A nanobody against a YdhG-like domain

The nanobody covered a largely hydrophobic surface on a YdhG-like domain-containing protein from a Bacteroidales bacterium. That surface comprised one face of a helix near the C-terminus, edged with basic side chains, the loop following it, and a helix end and loop from earlier in the chain. Nothing here was measured: all structures and effects are predictions.

Target sequence: MYNKSKEVDIYINSFDGDVKAKLIEIRELIIENAPLSNECISYQMPTYKGNGPIVYFGGFKNHVSLFPTSNGIEAFEEELKEYKHSKGTVQFPVSKPLPIDLIKRIVLFRVKEDLEKGALNCYSKKKKLQ

Starting nanobody: EVQLVESGGGLVQPGGSLRLSCAASGRTSELYVQGWFRQAPGQEREFVALIFIKQGYTDYSDSAKGRFTISRDNAKNTVYLQMNSLKPEDTGVYFCAAVLRSTGYEAYWGQGTQVTVSS

Numbering is sequential along each chain rather than following an antibody scheme, and all changes were to the nanobody. At the start, CDR1 lay against target Asn33 to Leu36, CDR2 crossed the helix around target Leu108 and Lys112, and CDR3 and the framework reached target Ala119 to Tyr123. Each candidate was built on, and compared with, the best so far, called the working design.

1. The first change, p.Arg101Ile, replaced a CDR3 arginine that rested on target Pro35. Predicted affinity rose, and this became the working design. Ile101 packed against target Leu36, and the nanobody's Tyr105 picked up target Ala119. A compact hydrocarbon probably suited this nonpolar loop better than a long, charged side chain.

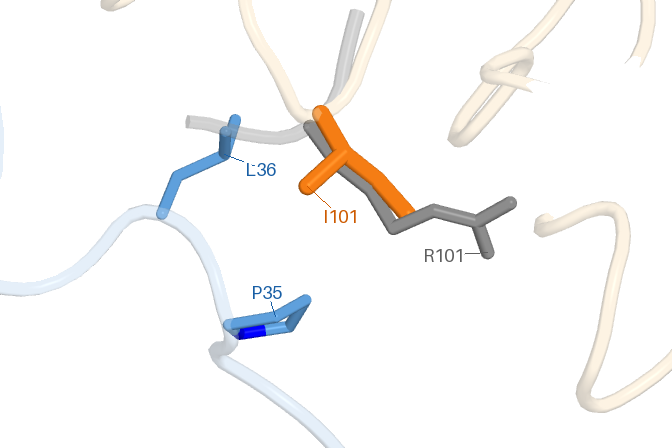
Position 101 in p.Arg101Ile beside target Pro35 and Leu36, with the old side chain gray, the new one orange and target residues blue. Throughout, dashed lines are the polar contacts of just the one model drawn; only those that persist from model to model count as bonds in the text.

2. Next came p.Tyr32Ile + p.Phe52Leu + p.Gln55Asn. Tyr32 in CDR1 had hydrogen-bonded to the target's Asn33 backbone and packed on its Pro35, Leu36 and Val111. In CDR2, Phe52 had covered target Leu108, Val111 and Lys112, while Gln55 hydrogen-bonded to Asn33 and touched Leu108. The candidate underperformed badly in silico and was dropped. No reliable pose emerged, perhaps because shrinking these side chains together left the interface underfilled.

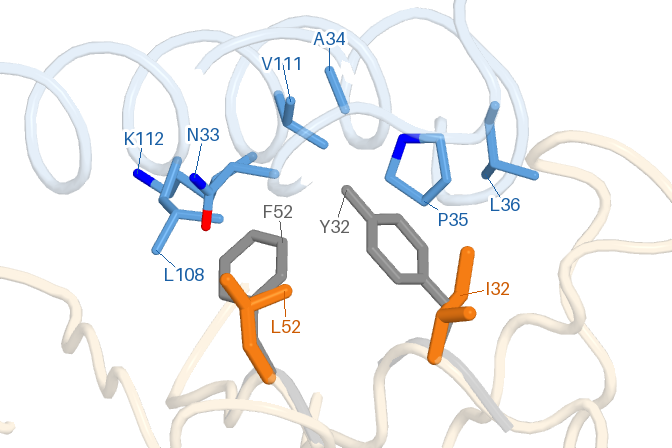
The p.Tyr32Ile and p.Phe52Leu changes, overlaid on the earlier pose, with target Asn33, Pro35, Leu36, Leu108, Val111 and Lys112.

3. The changes p.Leu100Phe + p.Tyr105Asp + p.Glu106Ser all lay in CDR3. Leu100 had grazed target Leu36, and Glu106 target Ala119. Tyr105 had packed on the target's Leu36, Gly50, Leu115 and Ala119 and hydrogen-bonded to its Asp114. Predicted affinity held about level, so the working design stayed. The new residues only brushed the target, which suggested that the tyrosine's contacts were dispensable, unless the other changes masked their loss.

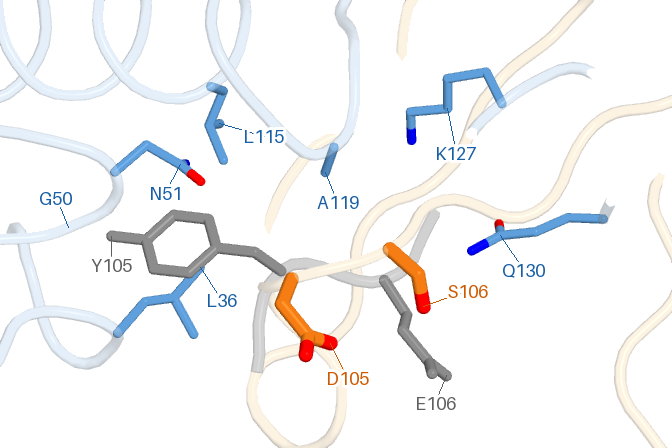
The p.Tyr105Asp and p.Glu106Ser changes near target Leu36, Gly50, Leu115, Ala119 and Lys127.

4. In p.Glu30Asp + p.Tyr57Phe + p.Tyr105Asp, the same well-packed tyrosine was replaced, along with Glu30 in CDR1, which had no steady contact, and Tyr57 in CDR2, which lay on target Arg105 and Leu108. The combination outperformed the working design in silico and was carried forward. Phe57 added target Phe109, Asp105 merely skimmed target Asn51 and Ala119, and Asp30 stayed clear. The nanobody's Arg45 and Ile101 lost their packing on target Cys122 and Leu36, respectively. Better aromatic packing at 57 was a plausible cause, but no candidate isolated it.

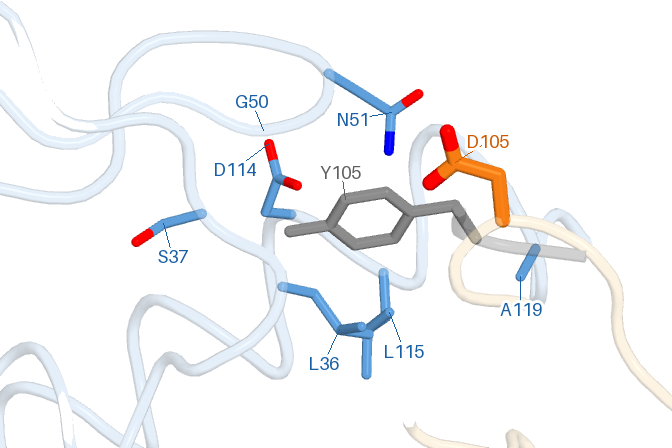
The p.Tyr105Asp change among target Leu36, Gly50, Asn51, Asp114, Leu115 and Ala119.

5. The set p.Phe52His + p.Leu100Tyr + p.Glu106Gly altered the ring over target Leu108, Val111 and Lys112, plus CDR3 residues in light contact with target Leu36 and Ala119. Predicted affinity fell steeply, and the set was discarded. The complex could not be modelled with confidence. A smaller, polar histidine on that hydrophobic patch was the likeliest cause, although the CDR3 changes could have contributed.

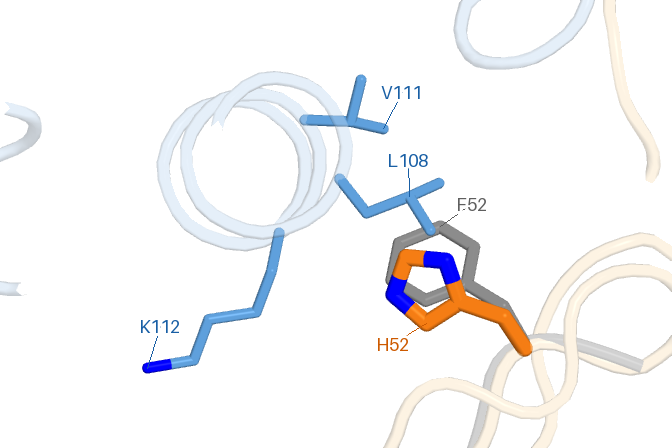
The p.Phe52His change, overlaid on the earlier pose, with target Leu108, Val111 and Lys112.

6. Before p.Val33Leu + p.Ile101Glu + p.Ala107Gly, Val33 in CDR1 had just reached target Leu115 and Leu120, Ile101 had brushed target Leu36, and Ala107 in CDR3 had packed on target Ala119. Together the changes were expected to hurt severely and were not kept. Without a dependable pose, the cause remained open: a charge beside the nonpolar loop, crowding at 33 or the missing methyl at 107.

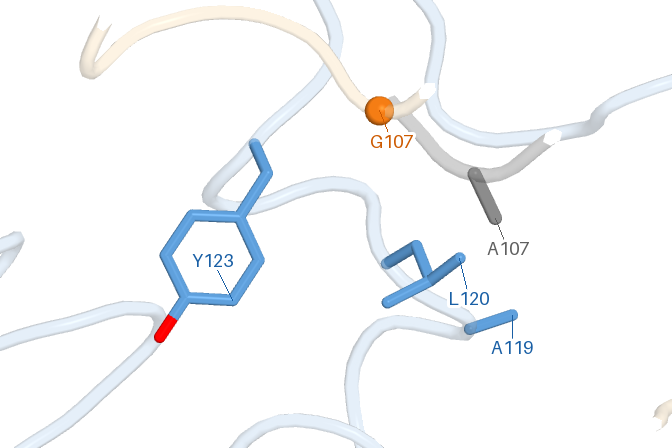
The p.Ala107Gly change beside target Ala119, Leu120 and Tyr123.

7. On its own, p.Gln55Glu replaced the amide that hydrogen-bonded to target Asn33, on a side chain that also lay against target Lys104 and Leu108. Predicted affinity dropped sharply, so glutamine stayed. Glu55 kept the packing but lost the hydrogen bond, and the return of the nanobody's Ile101 to target Leu36 did not compensate. A carboxylate cannot donate a hydrogen bond as an amide does, and nearby target Glu32 may also have repelled it.

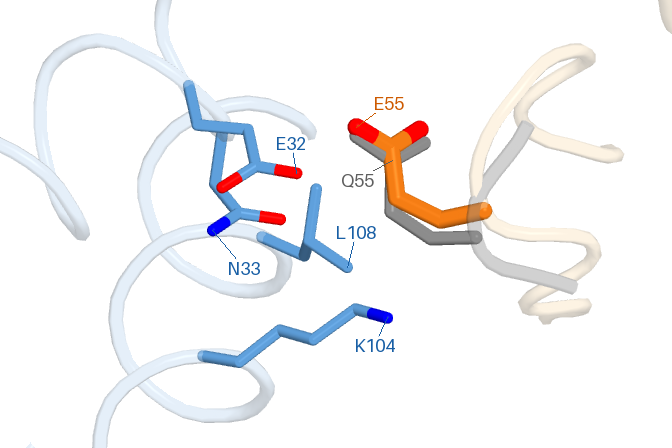
The p.Gln55Glu change with target Glu32, Asn33, Lys104 and Leu108.

8. The next candidate carried p.Leu50Tyr + p.Asp105Ser + p.Ala107Leu. Leu50 in CDR2 had packed on target Lys112 and Ala107 on target Ala119, while Asp105 made only glancing contact with target Asn51 and Ala119. It underperformed heavily in silico and was set aside. No convincing pose was found. Extra bulk at 50 or 107 might have pushed the surfaces apart, though the individual effects could not be separated.

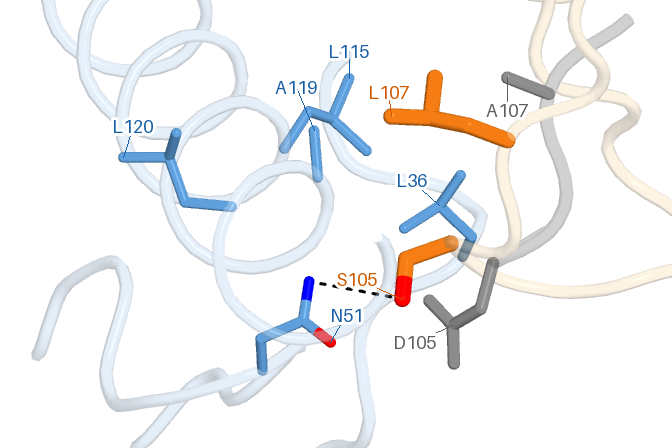
The p.Asp105Ser and p.Ala107Leu changes near target Leu36, Asn51, Leu115, Ala119 and Leu120.

9. With p.Phe52Ile, the ring spanning target Leu108, Val111 and Lys112 was changed alone. The fall in predicted affinity was large, and phenylalanine was retained. Ile52 scarcely reached target Leu108 and Val111, and the pose shifted. The nanobody's Tyr32 lost its hydrogen bond, Phe47 left target Lys112, Phe57 traded target Arg105 for Lys112, and Asp59 came close to the like-charged target Glu116. Hydrophobicity alone seemed insufficient: the broad, nonpolar ring probably set the nanobody's position, consistent with the earlier leucine and histidine candidates.

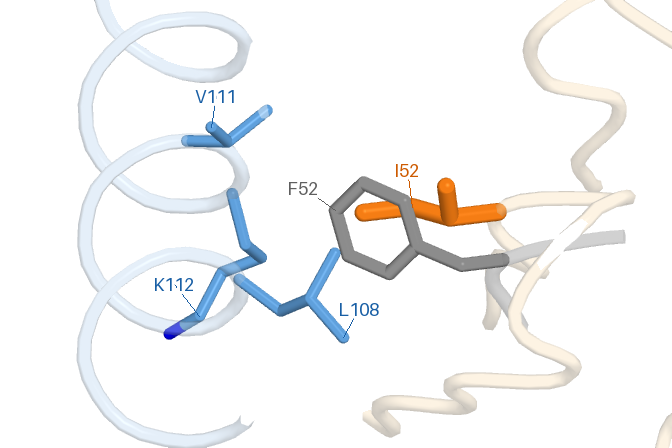
The p.Phe52Ile change against target Leu108, Val111 and Lys112.

10. The pair p.Tyr32Trp + p.Gln34Glu lay in CDR1. Tyr32 had hydrogen-bonded to the target's Asn33 backbone and packed on its Pro35, Leu36 and Val111, whereas Gln34 had no steady partner. Predicted affinity rose, making this the working design. Trp32 gave up the hydrogen bond and Pro35 but spanned target Leu36, Val111 and Leu115. The nanobody's Asp59, Val99 and Ile101 gained packing on target Phe109, Ala119 and Leu36, respectively. The larger ring probably filled the patch better, although Glu34, still without a steady contact, could have acted indirectly.

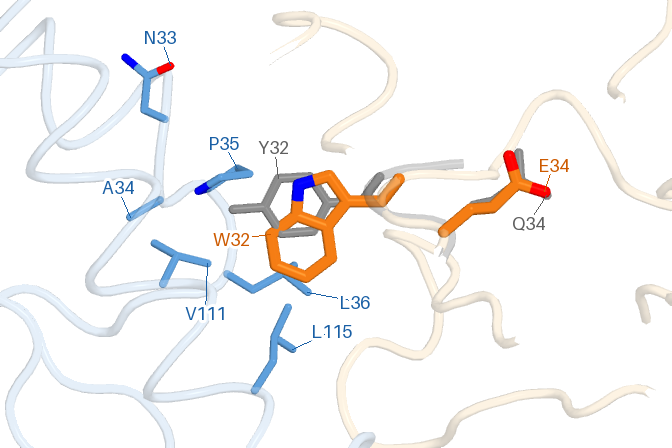
The p.Tyr32Trp and p.Gln34Glu changes near target Asn33, Pro35, Leu36, Val111 and Leu115.

11. At the base of CDR3, p.Ala97Asn replaced a small residue in marginal contact with target Leu120. This was expected to hurt greatly, and alanine stayed. No trustworthy pose remained. So slight a contact did not explain the result, but a larger, polar side chain may have disturbed the nanobody's own packing at the foot of the loop.

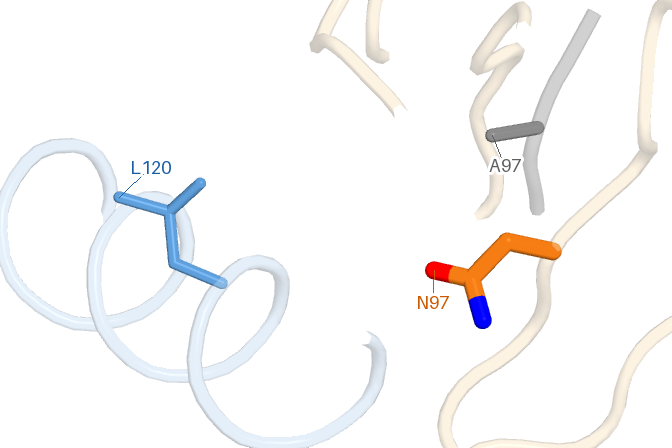
The p.Ala97Asn change beside target Leu120.

12. The change p.Phe57Trp enlarged the ring lying on target Arg105, Leu108 and Phe109. It performed about as well in silico as the working design and was not adopted. Trp57 touched the same residues, while small gains and losses occurred elsewhere, such as framework Glu44 moving from target Tyr123 to Ser124. The site apparently had room for a bigger ring without rewarding it.

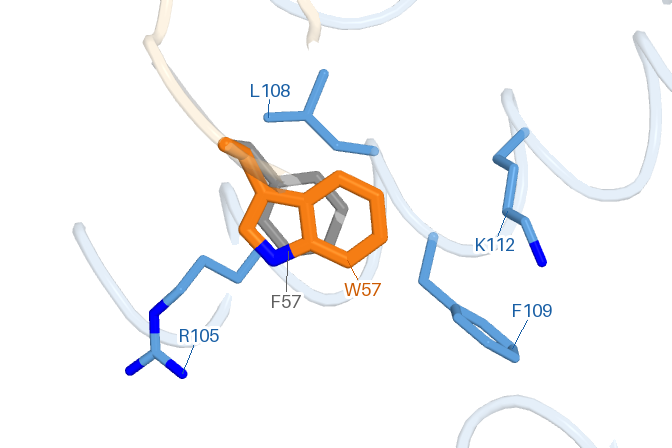
The p.Phe57Trp change with target Arg105, Leu108, Phe109 and Lys112.

13. Both starting tyrosines returned in p.Trp32Tyr + p.Asp105Tyr. Trp32 had packed on target Leu36, Val111 and Leu115, while Asp105 only grazed target Ala119. Predicted affinity fell, and the reversions were rejected. The tyrosines recovered their hydrogen bonds, to the target's Asn33 backbone and Asp114, and most of their packing, but the nanobody's Asp59 and Val99 lost target Phe109 and Ala119. Extra hydrogen bonds evidently did not guarantee a better design. The result fitted a preference for tryptophan at 32, without excluding a cost at 105.

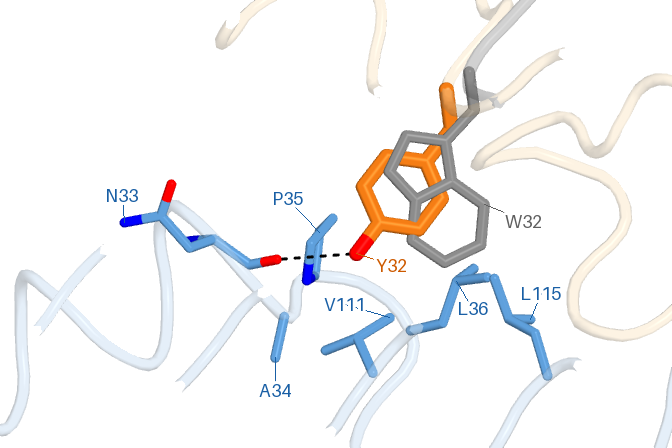
The p.Trp32Tyr change among target Asn33, Pro35, Leu36, Val111 and Leu115.

14. In p.Ile101Leu, the side chain now resting on target Pro35 and Leu36 was exchanged for its isomer. Predicted affinity was essentially unchanged, and isoleucine stayed. Leu101 kept both contacts, and the nanobody's Asp59 added packing on target Lys112. Hydrophobic character seemed to matter more here than the position of the branch.

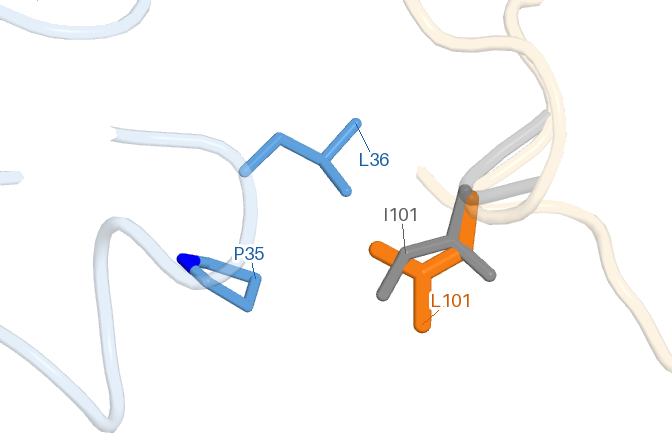
The p.Ile101Leu change against target Pro35 and Leu36.

15. The pair p.Phe57Leu + p.Gly104Pro altered the ring on target Arg105, Leu108 and Phe109 and a CDR3 glycine that skimmed target Leu36, Leu115 and Ala119. The candidate underperformed by a wide margin in silico and was dropped. Leu57 no longer reached target Phe109. Pro104 packed on target Leu36, but the nanobody's Asp59, Val99 and Ile101 all lost packing. Either the missing ring or a stiffened CDR3 could have been responsible.

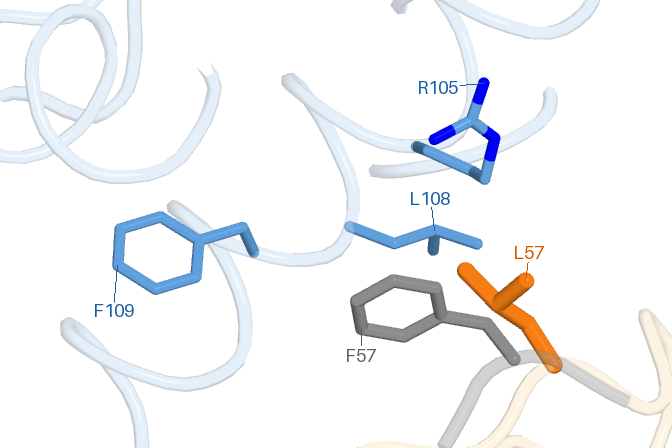
The p.Phe57Leu change with target Arg105, Leu108 and Phe109.

The best design overall was candidate 10, carrying p.Glu30Asp + p.Tyr32Trp + p.Gln34Glu + p.Tyr57Phe + p.Arg101Ile + p.Tyr105Asp. It far outperformed the starting nanobody in silico, and its interface was predicted with confidence.

Final nanobody: EVQLVESGGGLVQPGGSLRLSCAASGRTSDLWVEGWFRQAPGQEREFVALIFIKQGFTDYSDSAKGRFTISRDNAKNTVYLQMNSLKPEDTGVYFCAAVLISTGDEAYWGQGTQVTVSS

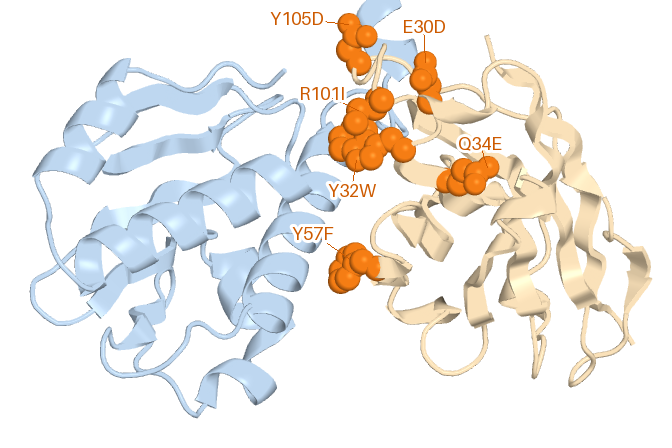
The whole final complex, with the target pale blue, the nanobody pale orange and side chains that differ from the start as orange spheres.

Against this target, the predictions favored aromatic rings along the helix: Phe52 over target Leu108, Val111 and Lys112, phenylalanine or tryptophan at 57 reaching target Phe109, and probably Trp32 across target Leu36, Val111 and Leu115. They also favored a neutral amide at 55 for target Asn33, isoleucine or leucine at 101 for target Pro35 and Leu36, and alanine at 97. The Asp59 salt bridge to target Lys112 and framework Phe37 on target Leu120 and Cys122 were present in both the starting and final designs but were never tested. Position 105 did not appear to need a large side chain. The clearest things to avoid were isoleucine at 52, glutamate at 55 and asparagine at 97. Smaller residues at 32 or 57, bulk at 33, 50 or 107, an acid at 101, proline at 104 and glycine at 107 were also suspect, but were tried only in combination.